Researcher: A lone tryptophan sits on a strand in this site on PemK, a growth inhibitor from Pseudonocardiales, with a loop and a helical face nearby.

The target is: MRRGELWRSPSSIRDRVVLLVTSQTLIDQGVTMLYAVEATADDPGPSLLTIPVLVAGQQHWLNIQRGLTRVYRGNLTESYGMAGPAVLEQLDALLRVALDL

The starting antibody Fv is: VH: DVQLQESGPSLVKPSQTLSLTCSVTGDSIESGYWSWIRKFPGNRLEYMGYVLNSRSPYYNPSLKSRISITRDTSKNQYYLDLNSVTTEDTATYYCANEPLHYWGQGTLVTVSA VL: DIVLTQSPATLSVTPGNSVSLSCRASQSVHGLLHWYQQKSHESPRLLIKYATKRDSGIPSRFRGRGRGTRFRLSINSVETEDFGMYFCQQGLKLPVTFGGGTKLEIK

The two are predicted to dock like this:
């Protein structure tokens, strides 16, 4: 399990895909609650604050405005692999904007 | 690595439609922002818009519905159509990938009677 | 639209000396500011992304700094291949906008 990995995270409401953003140091320590950004298949419309990503060959979007959330490690069911370095770099920049860091 | 190449006419008459093609190799256009930018005489750059997929283009409001950006994923190409051109549309046109990392070589389009 | 103002418009330098180029945004763009080099008859080349990060293959003599509305590009020990145009670009709000550019030329 790595920072930047896309995971299936089902909930009682919907089947979700999330990208893990918790630091690798905390992930390696076995923390049970992880910060993530939801990747949705719904087209968000024109915005520079969403990041396109393919999940199992299907178009998704990372959205820091609506999709920053927490997930339990135990609720993650399937890995879709790493989002890639360009996506992570862009996401890190947008998280800094969202959190004023 | 990703390469982009513009193609199309170098001369267009006023009132006609400027139509350009961007051919992409080394990556799929199915994801990411695929953009058109132009550089006017005098080094002013203008972002024209992007296509992300066939349902979600963005167009700069400065172009007032004159612009259409479309794609053909089976050819790994995307397109610019700019309607009703005037001499003020004379520029070098670039295709580019977002975040504007990969750029085509550019193609000069002159609008002249 | 977010206006980016670059200064100076032209900067003359002897190779080996160092320079600093300025980009000012009309409103905060946080760290979403990028720098490009464009040489004669070439397309723009990404130098610095997200204000401070060099793109792959960019020499360490290029350094970016700034956040918010004030940004600078520094070139330490300018080399002959560095002459050309430099543009800043903001990536926070649509439409994407560019600065008017700084021409770096041999003194």
């Amino acid at each position: 399990m790595r920072r930047g990995e896309l995971w299936r995270s089902p909930s009682s409401i919907r089947d979700r895909v999330v990208l893990l953003v918790t630091s690798q140091t905390l992930i390696d320590q076995g923390v049970t609650m992880l910060y993530a950004v939801e990747a949705t298949a719904d087209d968000p419309g024109p915005s520079l604050l969403t990041i396109p990503v393919l999940v199992a060959g299907q178009q998704h979007w990372l959205n820091i405005q609506r999709g920053l959330t927490r997930v339990y490690r135990g609720n993650l069911t399937e890995s879709y692999g790493m989002a890639g370095p360009a996506v992570l770099e862009q996401l890190d920049a947008l998280l800094r904007v969202a959190l004023d860091l | 690595d990703v390469q982009l190449q513009e193609s199309g006419p170098s001369l267009v008459k006023p009132s006609q439609t400027l139509s350009l093609t961007c051919s992409v190799t080394g990556d799929s256009i199915e994801s990411g922002y695929w953009s058109w930018i132009r550089k006017f005489p005098g080094n002013r750059l203008e972002y024209m818009g992007y296509v992300l997929n066939s349902r979600s283009p963005y167009y700069n409001p400065s172009l007032k519905s004159r612009i259409s950006i479309t794609r053909d994923t089976s050819k790994n190409q995307y397109y610019l159509d700019l309607n009703s051109v005037t001499t003020e549309d004379t520029a070098t046109y670039y295709c580019a990938n977002e975040p504007l990392h990969y750029w085509g070589q550019g193609t000069l389009v002159t609008v002249s009677a | 639209d977010i206006v980016l103002t670059q200064s100076p418009a032209t900067l003359s330098v002897t190779p080996g000396n160092s320079v600093s180029l300025s980009c000012r945004a009309s409103q905060s763009v946080h760290g979403l500011l990028h720098w490009y080099q464009q040489k004669s008859h070439e397309s723009p080349r990404l130098l610095i992304k997200y204000a401070t990060k060099r793109d792959s293959g960019i020499p360490s003599r290029f350094r970016g700094r700034g956040r918010g509305t004030r940004f600078r590009l520094s070139i330490n020990s300018v080399e002959t291949e560095d002459f050309g145009m430099y543009f800043c670009q903001q990536g926070l709000k649509l439409p994407v906008t560019f600065g008017g550019g700084t021409k770096l030329e041999i003194k």

Modeller: All structures and outcomes here come from a predictive model, so real binding may differ. Numbering is sequential along each chain, and residues without a heavy-chain or light-chain label are the target's.

Researcher: The first candidate has light-chain Y50F, K93T and L94N. The tyrosine lies against E89, Q90 and A93, the lysine grazes L48, and the leucine covers P46, S47 and L48.

Modeller: It scores far below the start, which remains the reference. No reliable pose emerges, so contacts cannot explain the drop.

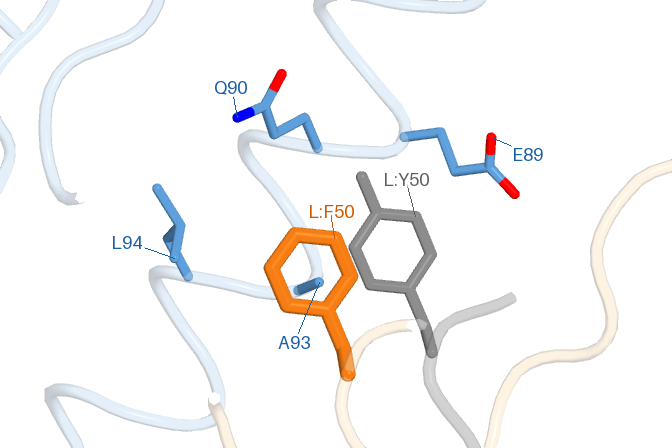
Light-chain Y50F near E89, Q90 and A93, with the old side chain gray, the new one orange and target residues blue. These views use one predicted model apiece and draw its polar contacts as dashes; the description keeps to bonds found in a majority of the models.

Researcher: What about heavy-chain E30T with light-chain G91A? The glutamate brushes L54 and Q59, the glycine L48.

Modeller: The pair is superior by the score and becomes the reference. The threonine only grazes Q59 and the alanine L48, leaving the gain unexplained.

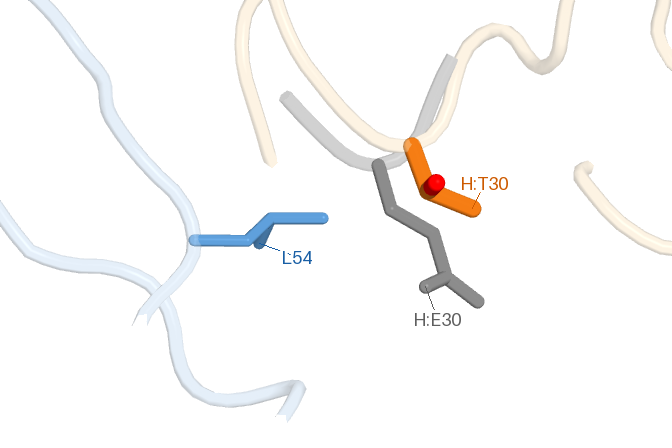
Heavy-chain E30T beside L54.

Researcher: Next come heavy-chain Y33D and light-chain A91L. The tyrosine rests on P52, and the alanine skims L48.

Modeller: Computed binding goes down. The aspartate hardly reaches P52, the leucine still only skims L48, and heavy-chain L52 loses P52 and W61. A small charged group probably replaces a ring poorly against proline.

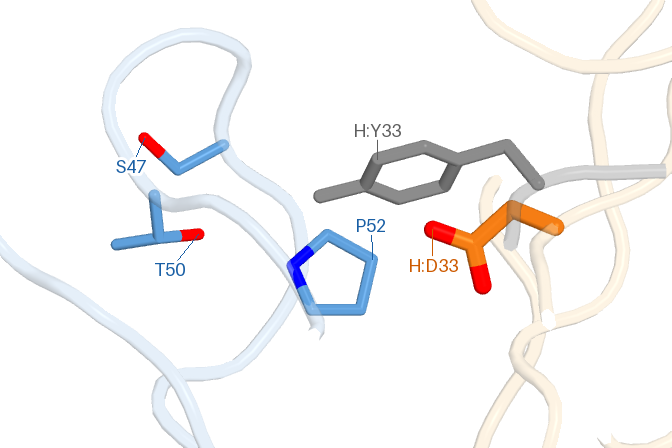
Heavy-chain Y33D with S47, T50 and P52.

Researcher: And light-chain G31E, where the glycine has no consistent contact?

Modeller: It scores above the reference and replaces it. The glutamate lies against A93 and R96 and forms a salt bridge with that arginine, the likely source of the gain.

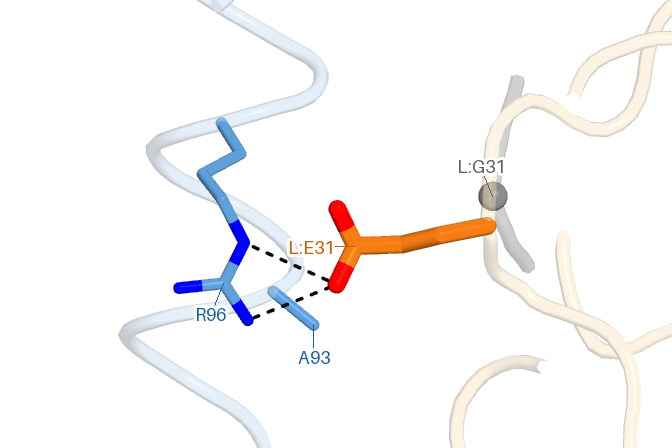
Light-chain G31E with A93 and R96.

Researcher: Now heavy-chain S31D, E98Q and L100K. Only the serine has a steady contact, with L54.

Modeller: Computed binding goes up, and all three carry forward. The aspartate keeps L54, the glutamine stays clear, the lysine brushes A86, and heavy-chain P99 settles against A86. No single mutation can be credited.

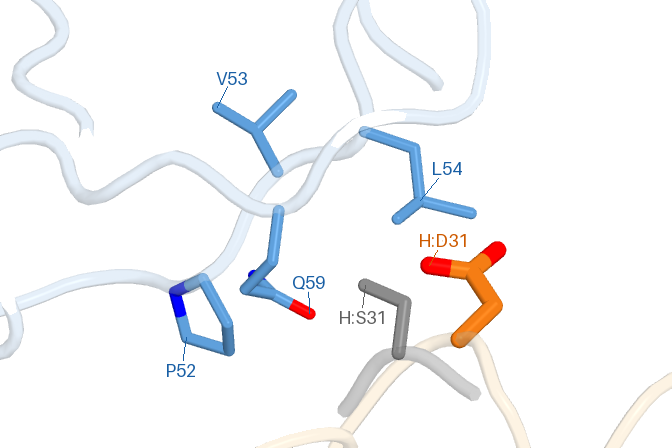
Heavy-chain S31D among P52, V53, L54 and Q59.

Researcher: Take heavy-chain S54M and P99V with light-chain L94W. The serine hydrogen-bonds to D43 and touches W61, the proline meets A86, and the leucine spans P46 to L48.

Modeller: This is far inferior by the score. The methionine has no steady partner, the valine grazes A86 and Q90, and the tryptophan keeps only L48. Heavy-chain Y33 loses its hydrogen bond to the S47 backbone, so added bulk may displace the loop.

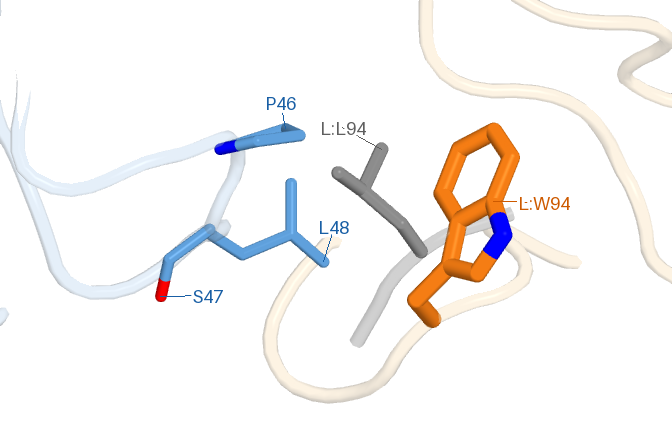
Light-chain L94W with P46, S47 and L48.

Researcher: How do heavy-chain I29M and N53Y fare? The isoleucine has no stable contact, and the asparagine skims L54 and Q59.

Modeller: They score above the reference and are kept. The methionine stays off the target, while the tyrosine lies against L54. Heavy-chain T30 gains L54, heavy-chain D31 gains V87, and heavy-chain Y33 gains L48. Better cover of the leucines plausibly helps, though the mutations' shares are unknown.

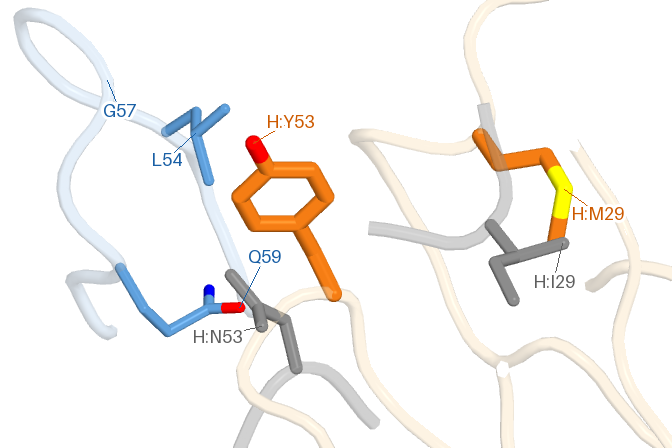
Heavy-chain N53Y and I29M with L54, G57 and Q59.

Researcher: What of light-chain L32I and L94M? The first leucine touches the target's L94 and V97, the second P46 to L48.

Modeller: Computed binding goes down. The isoleucine adds A93, but the methionine holds only P46, and heavy-chain Y33 loses L48 and its S47 bond. A looser hold on the loop may outweigh the gains.

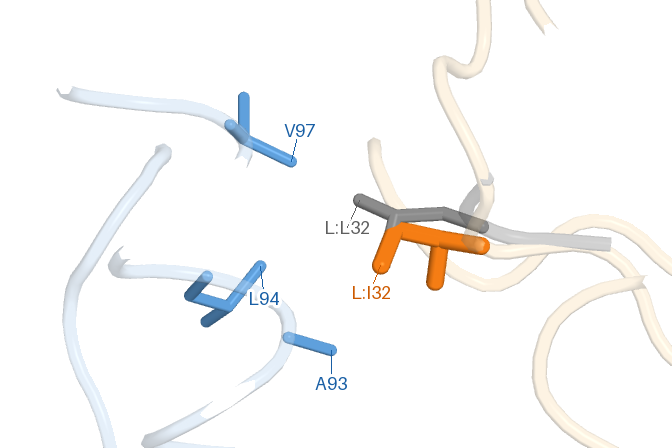
Light-chain L32I with the target's A93, L94 and V97.

Researcher: Consider heavy-chain T30I, Y33W and P99G. The threonine meets L54 and the proline A86 and Q90. The tyrosine touches L48 and P52 and hydrogen-bonds to the S47 and T50 backbone.

Modeller: The score is about level, so the reference stays. The isoleucine keeps L54. The tryptophan adds I51 and Q90 but drops the T50 bond, and the glycine merely brushes A86. Gains and losses may cancel.

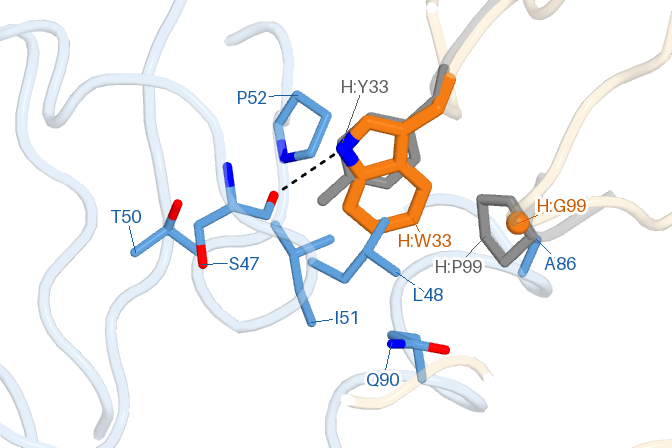
Heavy-chain Y33W and P99G with S47, L48, T50, I51, P52, A86 and Q90.

Researcher: Light-chain E31D shortens the side chain that touches A93 and pairs with R96. What happens?

Modeller: Computed binding is essentially unchanged, and the glutamate stays. Aspartate keeps the salt bridge without the packing, suggesting that charge matters more than length.

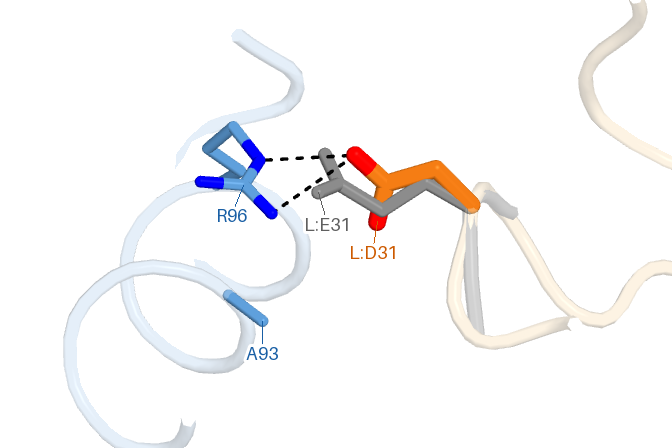
Light-chain E31D with A93 and R96.

Researcher: Then heavy-chain S54N with light-chain K49I? The serine now touches Q59 and makes a backbone hydrogen bond with it, while the lysine forms a salt bridge with E89.

Modeller: The candidate is inferior by the score. Both new residues touch the same partners, but the hydrogen bond and salt bridge vanish. Either loss could contribute.

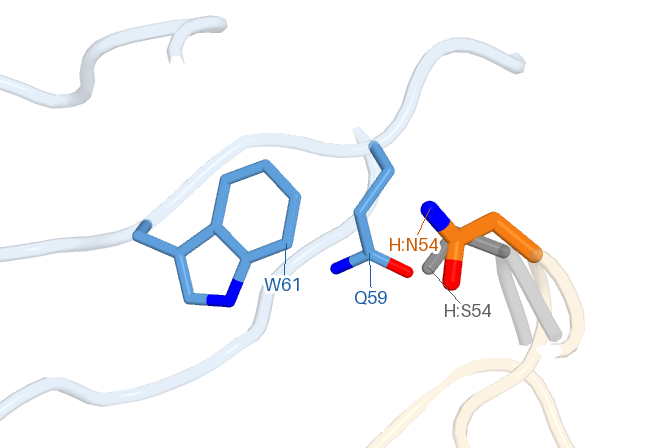
Heavy-chain S54N with Q59 and W61.

Researcher: Next are light-chain Y50L and L94I, replacing the ring against E89, Q90 and A93 and the leucine along P46 to L48.

Modeller: Computed binding goes down sharply. The new leucine misses Q90 and the isoleucine misses S47. Shape seems to matter beyond hydrophobicity, though either mutation could be responsible.

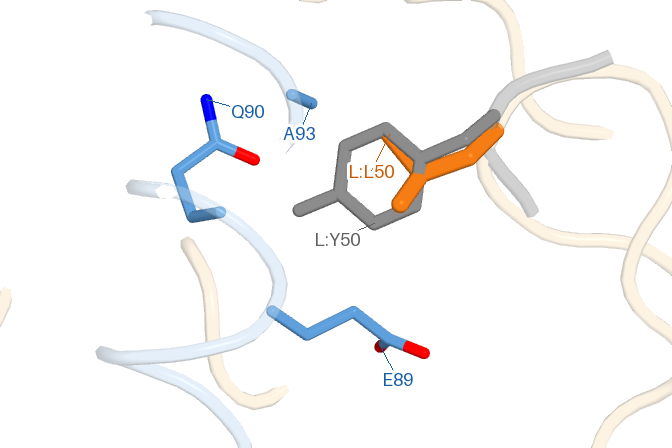
Light-chain Y50L with E89, Q90 and A93.

Researcher: And heavy-chain Y50M and S54F with light-chain L92N? The tyrosine grazes P46 and S47, the serine bonds with Q59, and the leucine brushes L48 and L49.

Modeller: It scores far below the reference. The model cannot place the antibody with confidence, so the cause is unresolved.

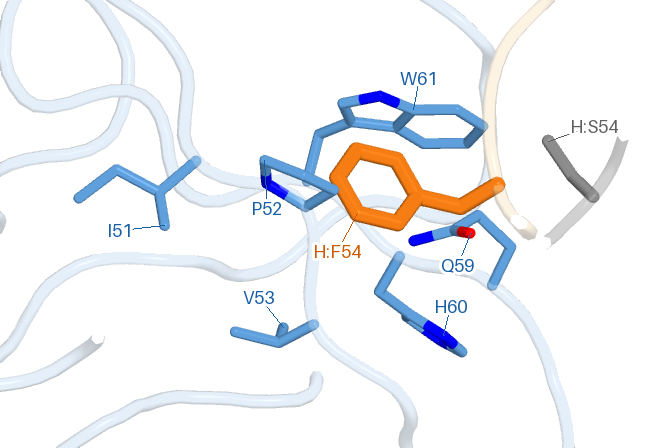
Heavy-chain S54F, laid onto the earlier design's pose, near P52, Q59 and W61.

Researcher: What does light-chain L94P do alone, at that contact with P46, S47 and L48?

Modeller: It is far inferior by the score. Proline makes no lasting contact, and heavy-chain Y33 loses L48 and its S47 bond. The leucine probably helps seat this loop against both chains, though proline may also distort the antibody's backbone.

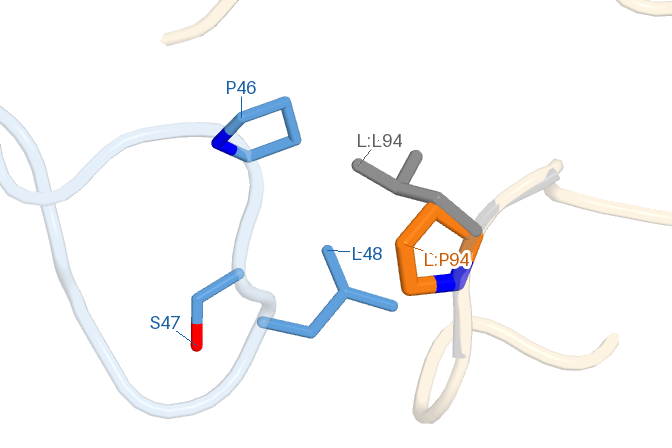
Light-chain L94P with P46, S47 and L48.

Researcher: Now heavy-chain K100V and light-chain K49Y. The first lysine skims A86, and the second pairs with E89.

Modeller: They score about even with the reference, which stands. The valine has no steady contact, and the tyrosine lies against E89 without a salt bridge. That bridge appears dispensable here, perhaps offset by a new hydrogen bond from heavy-chain Y33 to Q90.

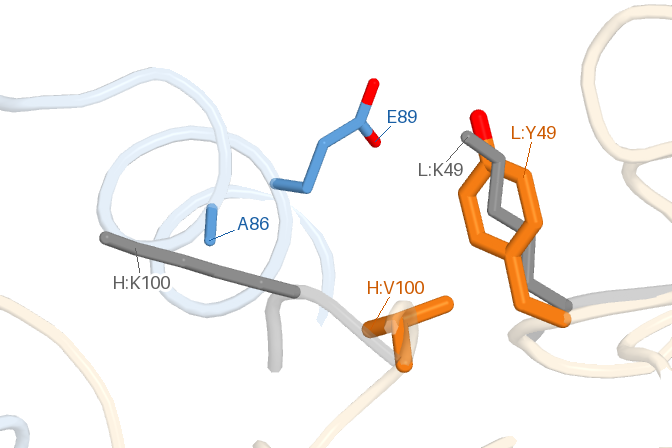
Light-chain K49Y and heavy-chain K100V with A86 and E89.

Researcher: How about heavy-chain Y50P, where the tyrosine only brushes P46 and S47?

Modeller: Computed binding goes down. Proline is out of contact, heavy-chain L52 loses P52 and W61, and heavy-chain Y53 loses L54. The substitution probably unsettles the antibody loop carrying them.

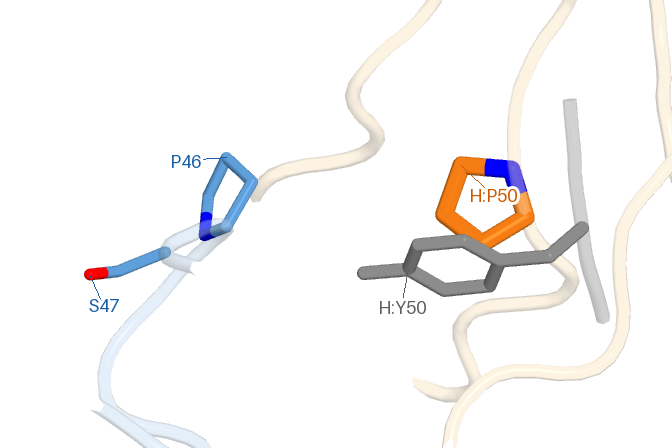
Heavy-chain Y50P with P46 and S47.

Researcher: Take heavy-chain D31I and L52M. The aspartate touches V87, the leucine P52 and W61.

Modeller: The pair scores far below the reference. The methionine keeps both partners, and the isoleucine moves onto P52, V53 and L54. However, heavy-chain Y33 loses L48, heavy-chain Y53 loses L54, and the Q59 hydrogen bond goes. The new packing may come at its neighbours' expense.

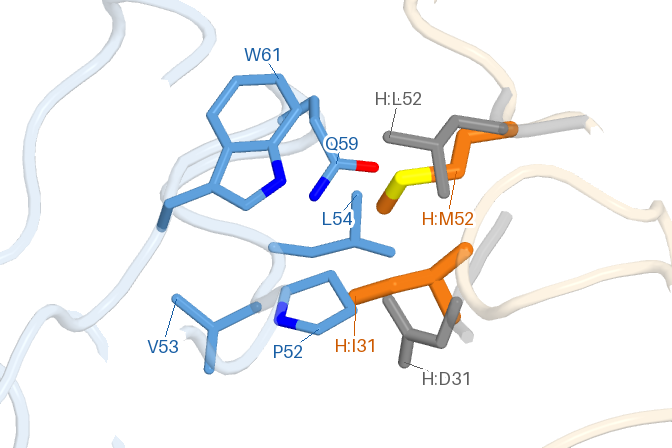
Heavy-chain D31I and L52M, with the old binder laid onto the new pose, near P52, L54 and W61.

Researcher: And heavy-chain G32N with Y53N? The glycine grazes P52, and the tyrosine covers L54.

Modeller: Computed binding goes down steeply. The first asparagine has no steady contact, the second just skims Q59, and the Q59 hydrogen bond is lost. Removing the ring probably costs something, but replacing glycine may also strain its loop.

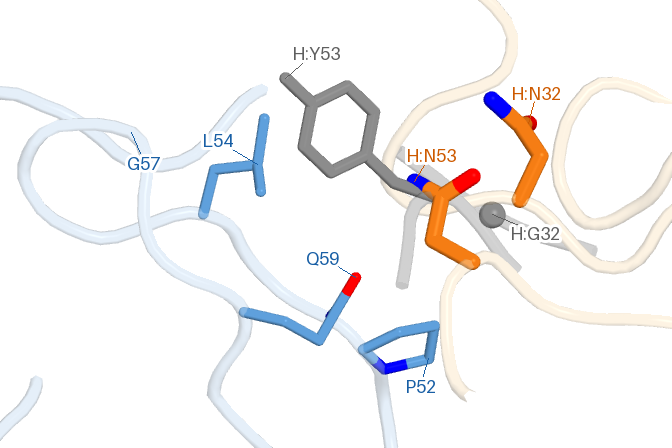
Heavy-chain Y53N and G32N with P52, L54, G57 and Q59.

Researcher: Which design is best overall?

Modeller: The one combining heavy-chain I29M, E30T, S31D, N53Y, E98Q and L100K with light-chain G31E and G91A. It scores far above the start, and its predicted interface is confident.

Its sequence is: VH: DVQLQESGPSLVKPSQTLSLTCSVTGDSMTDGYWSWIRKFPGNRLEYMGYVLYSRSPYYNPSLKSRISITRDTSKNQYYLDLNSVTTEDTATYYCANQPKHYWGQGTLVTVSA VL: DIVLTQSPATLSVTPGNSVSLSCRASQSVHELLHWYQQKSHESPRLLIKYATKRDSGIPSRFRGRGRGTRFRLSINSVETEDFGMYFCQQALKLPVTFGGGTKLEIK

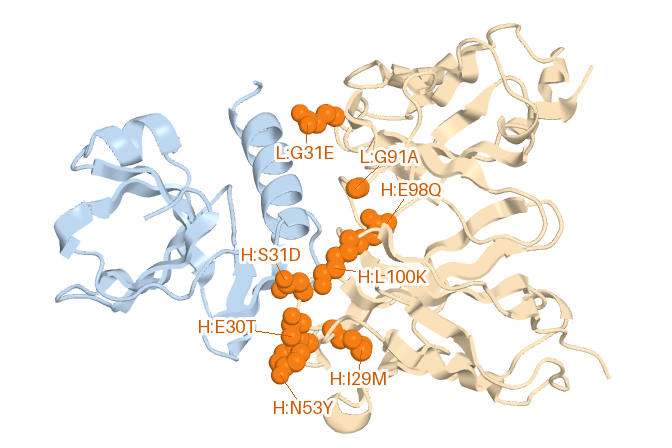
The final complex, target pale blue and binder pale orange, with side chains that differ from the start as orange spheres.

Researcher: What does this target want from a binder?

Modeller: At the loop from P46 to T50, the predictions favor leucine at light-chain 94 and an aromatic residue at heavy-chain 33 that bonds to the target's backbone. On the strands, they favor heavy-chain L52 against P52 and W61, heavy-chain Y53 over L54, and a small serine at heavy-chain 54 beside Q59.

On the helical face, they favor an acid at light-chain 31 for R96, the clearest isolated gain. The best design also keeps light-chain Y50 against E89, Q90 and A93, and light-chain L32 against V97. Light-chain R67 pairs with D100, though no candidate tests it.

The predictions argue against proline at light-chain 94 or heavy-chain 50. Less certainly, since the mutations come in groups, they disfavor other replacements at light-chain 94 or 50, bulk at heavy-chain 54, and aspartate at heavy-chain 33.